# Designing a minibinder against a DUF2490 protein

The target is a DUF2490 domain-containing protein from Marinicaulis flavus, possibly just one domain of it.

Target sequence: MRLEQRGRIKIFMQSFFAIRVRFFGFCACALAGFMIAAPAQAAEHDAQVWTTAAAKLRLDEDWALNLEAQGRFGDDVQRLNETQFKASVLRRVGPGLKIGAGYGHMIKNRAGGPDRHENRIWQELAWKPETGIKTSLSFRTRVEQRIIAGDTGWRVRSRLKATRPLGEGASLYAYGSEEAFFFLNDADWGARSGFDQSRIGAGLGWRFSQMASLEAGYLNRFKPAPDTEDKMNHIIALTVVLRP

Starting binder, with two helices and 63 residues: MDDEEREDRIEENVAELVRLHFEMNALARQRRAGGSGDEDIEAELRAVQRAYLRVLAEVARSA

Computed backbone of the complex, before any changes:
Amino acid sequence: MRLEQRGRIKIFMQSFFAIRVRFFGFCACALAGFMIAAPAQAAEHDAQVWTTAAAKLRLDEDWALNLEAQGRFGDDVQRLNETQFKASVLRRVGPGLKIGAGYGHMIKNRAGGPDRHENRIWQELAWKPETGIKTSLSFRTRVEQRIIAGDTGWRVRSRLKATRPLGEGASLYAYGSEEAFFFLNDADWGARSGFDQSRIGAGLGWRFSQMASLEAGYLNRFKPAPDTEDKMNHIIALTVVLRP
Amino acid sequence: MDDEEREDRIEENVAELVRLHFEMNALARQRRAGGSGDEDIEAELRAVQRAYLRVLAEVARSA
């Protein structure tokens, strides 16, 4: 191979890495959050696994039904701390734009104590714009009513998720996500008005059929607590999504 | 134009969103009961929260 041709191959490879690094800059920030949070600080750190099964059912051109079940293993992945069941209905109201409402039930299992039950209702805006580029963007905002022991906390949460195929026509993709949570009021069970928590993550996905995908990644969850120790969760997130 | 330029603007806005994400976390860690700085930190946190929401909307508009 002549030296000139070898030099062009190097430049071509460097250009490809530069283009991919732009998208992976978002993913790298999620990993940097893990590295920054790993030193001992005034935060309580916990290793967790979250397992999620979701079904996204297109009822017709305008209506969809989403079902979700999630289990969260905490205390260094030794205990099933929480289960969640969610159902929502969404209506298409424009190009890539949906509104909807949902209901969920969450059960927190406490060691040595009674389970805590939550009923949650939400209103949702979901938007998946047509970007014209390989990176897909998905926006989701929910206004939630979290009802625990007869008291209600009102919470707004907004998530951005980005996905990009790893090659032309590839079923393997990378993703990154960021979500922030804000309470609108105080509630007796512990909701406090203002910043509630943040999540940032990155991972890989595999569309192993036209109706099913699998995702695995890292999720960093930070939850400040002005009156108690802040919480930092390091999560391996495993998700299966069915779109029958 | 435009696909490369639009992707650059999206990336720039997403990078700013991530910076604000970690700034909110940092301010929330500094927030403590007592002391004369607590109201200043709360005000700064609210300002960063507003900036976060504005940048999120800009990511949406640039898409």

The site spans target strands bearing Phe139, Ser158, Leu160, Glu178, Phe182, Ser198 and Phe222, neighbouring loops, and a helical stretch including Arg22 and Phe26. Every structure and every change in binding here comes from computation, not experiment. Each step makes substitutions in the incumbent, the best binder so far, and is judged against it.

## Step 1

Problem: What do Asp3Leu, Ala28Tyr and Tyr52Lys do together?

Solution: The predicted effect is strongly negative, and no reliable pose emerges. In the incumbent, Asp3 touches target Ile133, Ala28 rests against Phe195 and Pro224, and Tyr52 hydrogen-bonds to Glu178 while covering Ala180 and Phe182. Crowding at 28 or losing the ring at 52 could be responsible, but neither is tested separately.

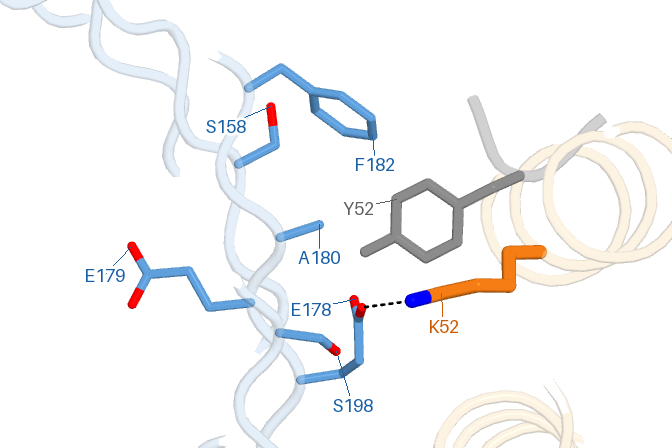
Tyr52Lys near target Glu178, Ala180 and Phe182, with the old side chain gray, the new one orange and target residues blue. The close-ups each come from a single predicted structure, whose polar contacts are dashed; the discussion ignores those that don't recur across predictions.

## Step 2

Problem: How does the binder fare with Glu11Asp, Leu17Val and His21Val?

Solution: The predicted effect is neutral, so the incumbent stays. Asp11 still touches target Arg22 but forms no salt bridge. Val21 gives up histidine's hydrogen bonds to Glu178 and Ser198, retaining only contact with Ile200. Meanwhile Val17 settles against Glu178, and binder Glu7 and Tyr52 gain hydrogen bonds to Thr135 and the Ser158 backbone, respectively. Gains may offset losses.

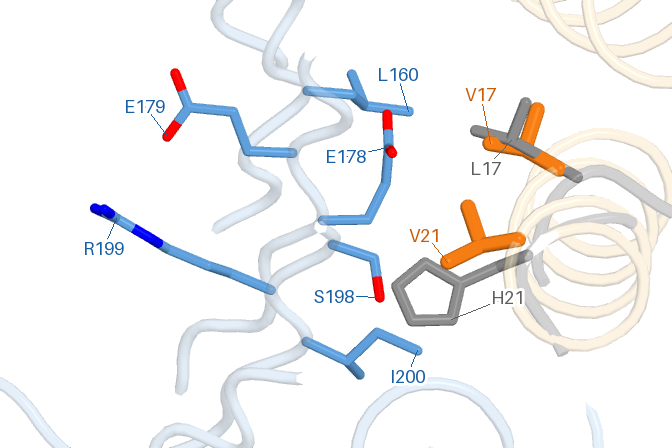
His21Val and Leu17Val near target Glu178, Ser198 and Ile200.

## Step 3

Problem: What happens with Ala28Val alone?

Solution: This has a strongly negative predicted effect, leaving the binder's placement uncertain. Alanine's methyl group lies against target Phe195 and Pro224, where there is probably little room for more. That would also fit the tyrosine in step 1.

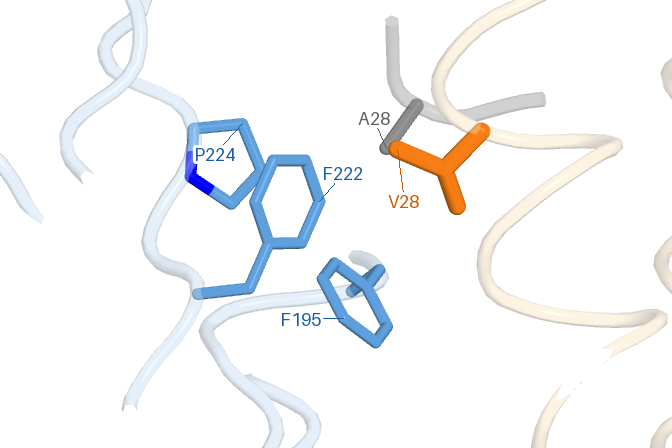
Ala28Val beside target Phe195, Phe222 and Pro224.

## Step 4

Problem: And Glu11Ile, on the same helix?

Solution: The predicted effect is sharply negative, again without a dependable pose. Glu11 forms a salt bridge with target Arg22, which isoleucine cannot. Yet Asp11 also lacks the bridge in step 2, so what matters may be an acidic or polar group near this arginine.

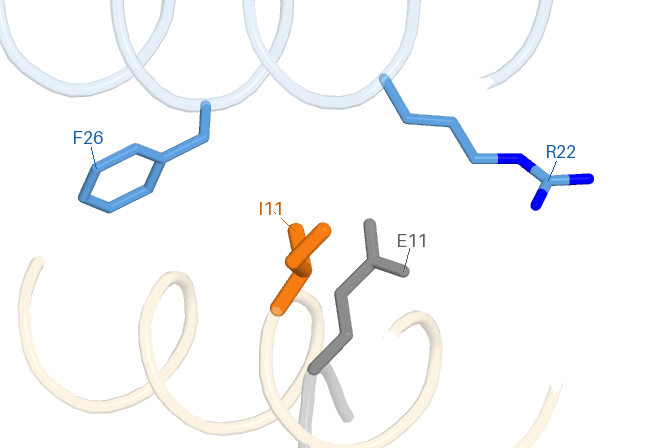
Glu11Ile near target Arg22 and Phe26.

## Step 5

Problem: What does Val59Ile do on the second helix?

Solution: Its predicted effect is positive, and this design becomes the incumbent. Valine touches target Phe139, while isoleucine keeps that contact and reaches Leu160 too. The added carbon plausibly fills a gap in this hydrophobic patch.

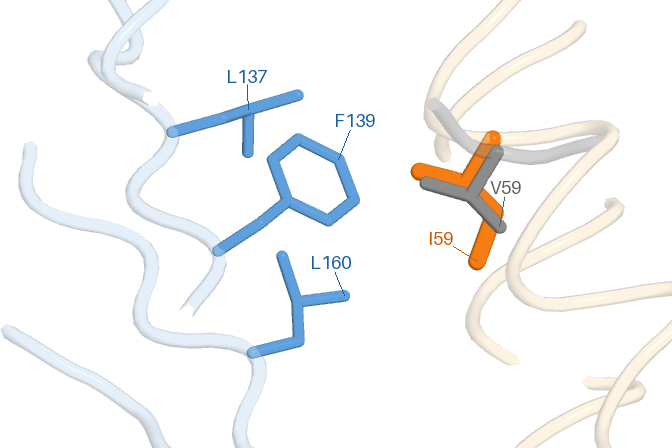
Val59Ile by target Leu137, Phe139 and Leu160.

## Step 6

Problem: What comes of Val14Ile, Gln49Asn and Ala60Thr?

Solution: Together they have a large negative predicted effect, and no trustworthy pose remains. All replace residues that meet target aromatics: Val14 at Phe26, Gln49 at Phe182, and Ala60 at Trp127 and Phe139. Extra bulk at 14 or 60, or shorter reach at 49, might disturb the fit, but their roles cannot be separated.

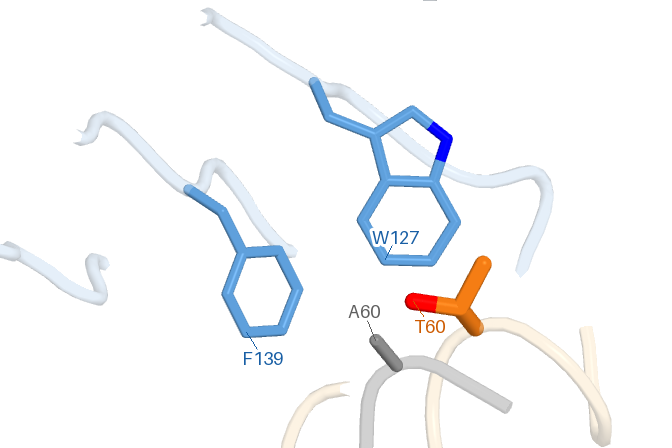
Ala60Thr against target Trp127 and Phe139.

## Step 7

Problem: How does Asn25Gln, which lengthens an amide side chain, turn out?

Solution: The predicted effect is strongly negative. Gln25 still touches target Phe222 but lacks asparagine's hydrogen bond to Ser198. Binder Ala28 also loses Phe195, and Arg29 loses Phe222. In this setting, the longer chain seems to unseat the end of the helix.

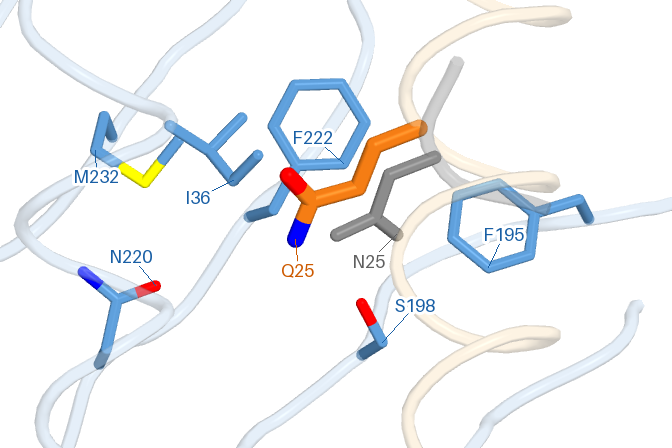
Asn25Gln among target Phe195, Ser198 and Phe222.

## Step 8

Problem: What follows from Glu4Trp, His21Asp and Ile59Met?

Solution: A large negative effect is predicted, and the binder shifts. Trp4 finds target Arg2, while Met59 trades Phe139 and Leu160 for Leu125. Asp21 hydrogen-bonds to Ser158 instead of Glu178 and Ser198, and its charge sits close to the like charge of Glu178. Binder Arg6, Glu7 and Asp8 lose contacts too. Repulsion is a plausible contributor, though it is not isolated here.

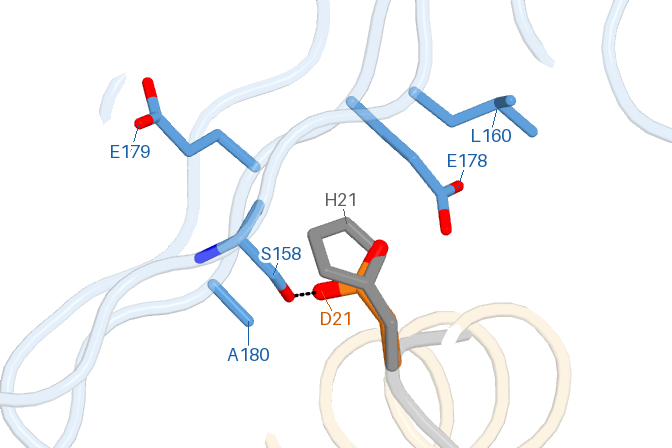
His21Asp near target Ser158 and Glu178, with the old binder overlaid on the new pose.

## Step 9

Problem: What does Val18Leu do?

Solution: Here the predicted effect is strongly negative. Valine nestles against target Phe26, Cys29 and Ile200, whereas leucine finds no lasting partner. The binder moves, and its Ile59 leaves Leu160. This incumbent apparently cannot accommodate the larger side chain in its original pose.

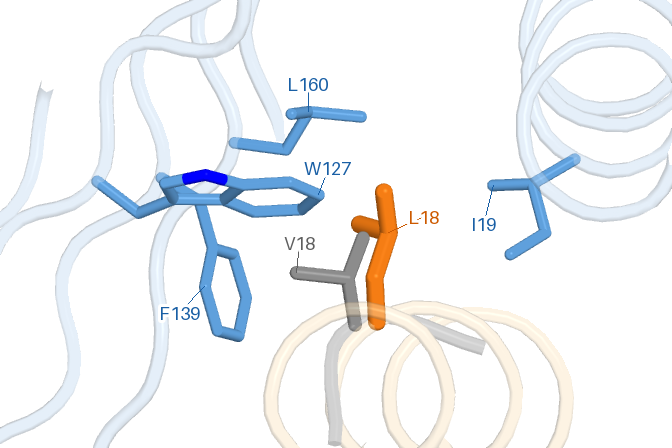
Val18Leu with target Trp127, Phe139 and Leu160, the old binder overlaid on the new pose.

## Step 10

Problem: What about Glu4Asp?

Solution: The predicted effect is negligible, and the incumbent stands. Neither side chain makes sustained contact with the target, and the charge is preserved, so there is probably little for the interface to register.

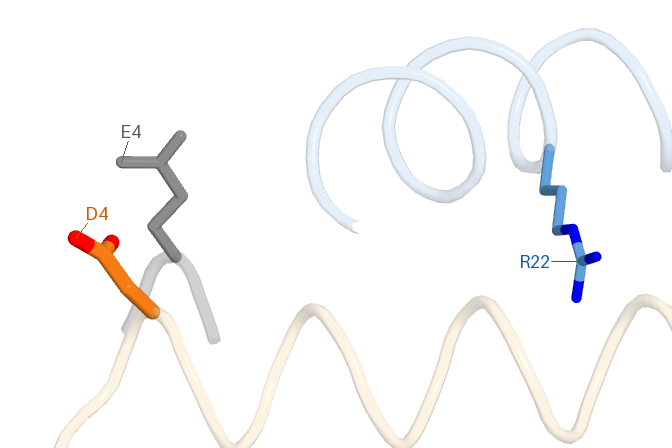
Glu4Asp, shown with target Arg22.

## Step 11

Problem: How does Leu56Lys, a charge in place of a hydrophobic residue, fare?

Solution: The predicted effect is positive, giving a new incumbent. Leucine simply rests on target Phe139. Lysine lies along Leu160, forms a salt bridge with Glu178, and hydrogen-bonds to the side chain and backbone of Ser158. Its hydrocarbon stem and charged tip appear to suit this boundary between greasy and polar surface. The first helix also adjusts: binder Leu17 gains Glu178, while Val18 loses Phe26.

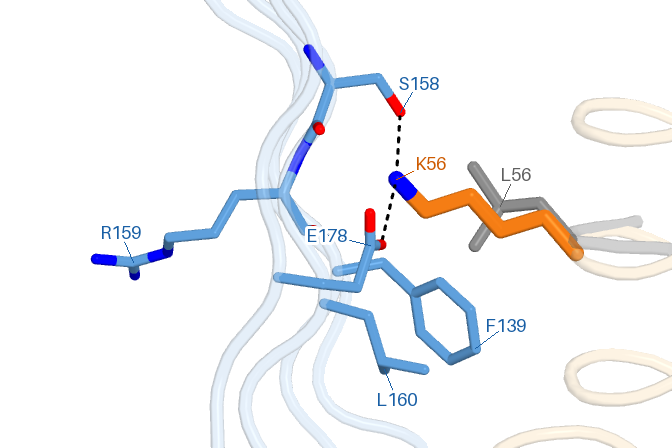
Leu56Lys among target Phe139, Ser158, Leu160 and Glu178.

## Step 12

Problem: What happens when Asn25Gln joins Leu53Phe and Ala63Val?

Solution: The combination has a positive predicted effect and becomes the incumbent. Asn25 by now only touches target Phe222, and Gln25 restores the hydrogen bond to Ser198. Phe53 reaches Ser158 and Phe182, where leucine had no steady contact. Val63 keeps Pro129 and adds Trp127 and Thr131. No single substitution can claim the gain, but comparison with step 7 suggests that glutamine's fit depends on its surroundings.

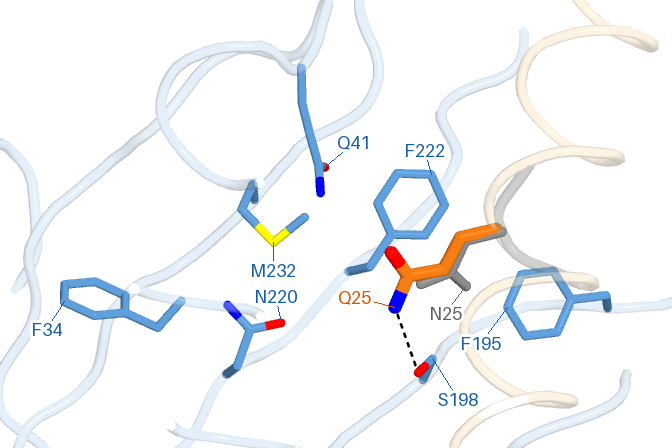
Asn25Gln near target Ser198 and Phe222.

## Step 13

Problem: What does Val18Leu do in this background?

Solution: This time the predicted effect is neutral, and valine stays. Valine now touches only target Cys29, which leucine exchanges for Phe26 and Ile200. The substitutions adopted since step 9 may have made room here or secured the pose elsewhere.

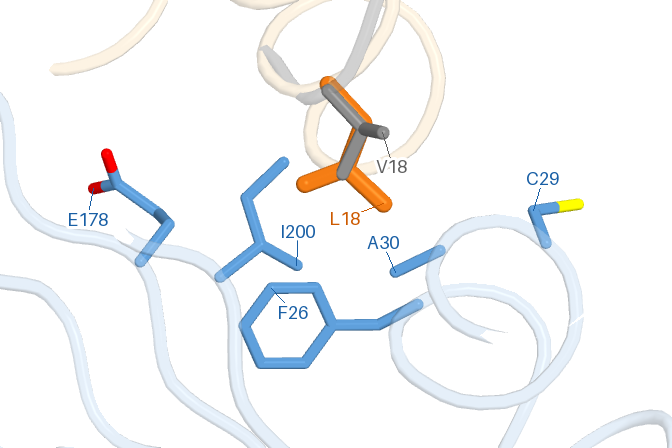
Val18Leu among target Phe26, Cys29 and Ile200.

## Step 14

Problem: How do Glu7Ala, Glu11Asp and Arg29Pro play out?

Solution: Their predicted effect is about nil, so none is kept. Ala7 loses the salt bridge to target Arg164 and the hydrogen bond to Thr135. Asp11 only grazes Phe23, whose backbone Glu11 hydrogen-bonds to. Pro29 keeps Phe222 and adds Asp230, while binder Arg31 gains Arg192 and Ser193. Either the gains compensate or the lost bonds contribute little.

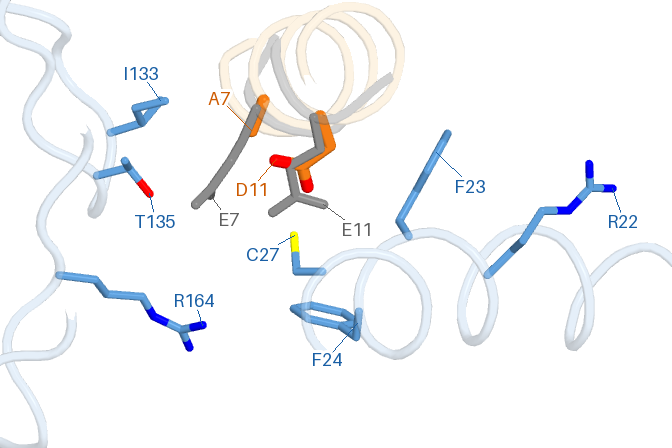
Glu7Ala and Glu11Asp near target Phe23, Thr135 and Arg164.

## Step 15

Problem: What is the result of Arg6Met?

Solution: The predicted effect is neutral, leaving the incumbent in place. Arginine's hydrogen bond to the backbone of target Thr131 gives way to methionine's packing against Thr131 and Ile133. Elsewhere, binder Gln25 gains a hydrogen bond to Gln41 and Arg29 loses Phe222. This loop seems to accept either chemistry.

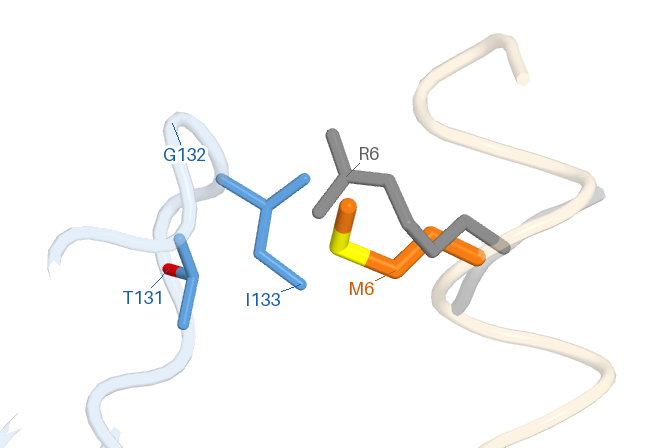
Arg6Met beside target Thr131, Gly132 and Ile133.

## What the target wants

The best design comes from step 12 and carries Asn25Gln, Leu53Phe, Leu56Lys, Val59Ile and Ala63Val. Its interface is modelled with confidence, and its predicted binding is far better than the start's.

Final sequence: MDDEEREDRIEENVAELVRLHFEMQALARQRRAGGSGDEDIEAELRAVQRAYFRVKAEIARSV

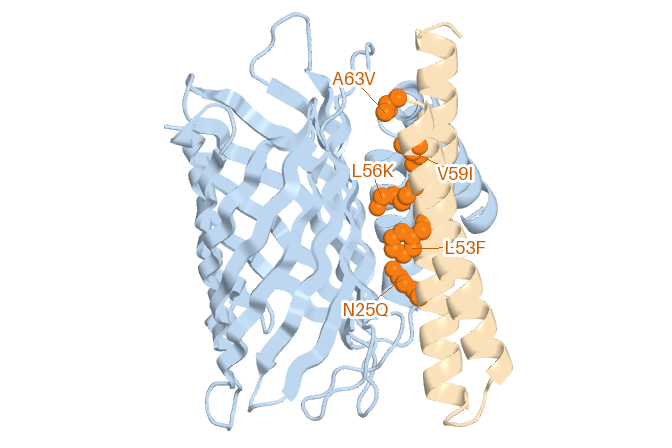
The final complex, with the target pale blue, the binder pale orange and side chains that differ from the start as orange spheres.

The predictions favor hydrogen-bond donors around target Glu178, Ser158 and Ser198. Lysine at binder position 56 has the clearest support, alongside His21, Tyr52 and, in the final setting, Gln25. Around these they favor hydrophobic packing: Ile59 on target Phe139 and Leu160 and, with support only as part of a group, Phe53 on Phe182 and Val63 near Trp127.

They also favor keeping alanine at binder position 28 and an acidic residue at 11, while positions 4, 6 and 7 appear more forgiving. The things to avoid are bulk at 28, isoleucine at 11 and, more tentatively, an acid at 21 facing Glu178. Longer side chains at 18 and 25 need care, since their predicted effect depends on the rest of the binder.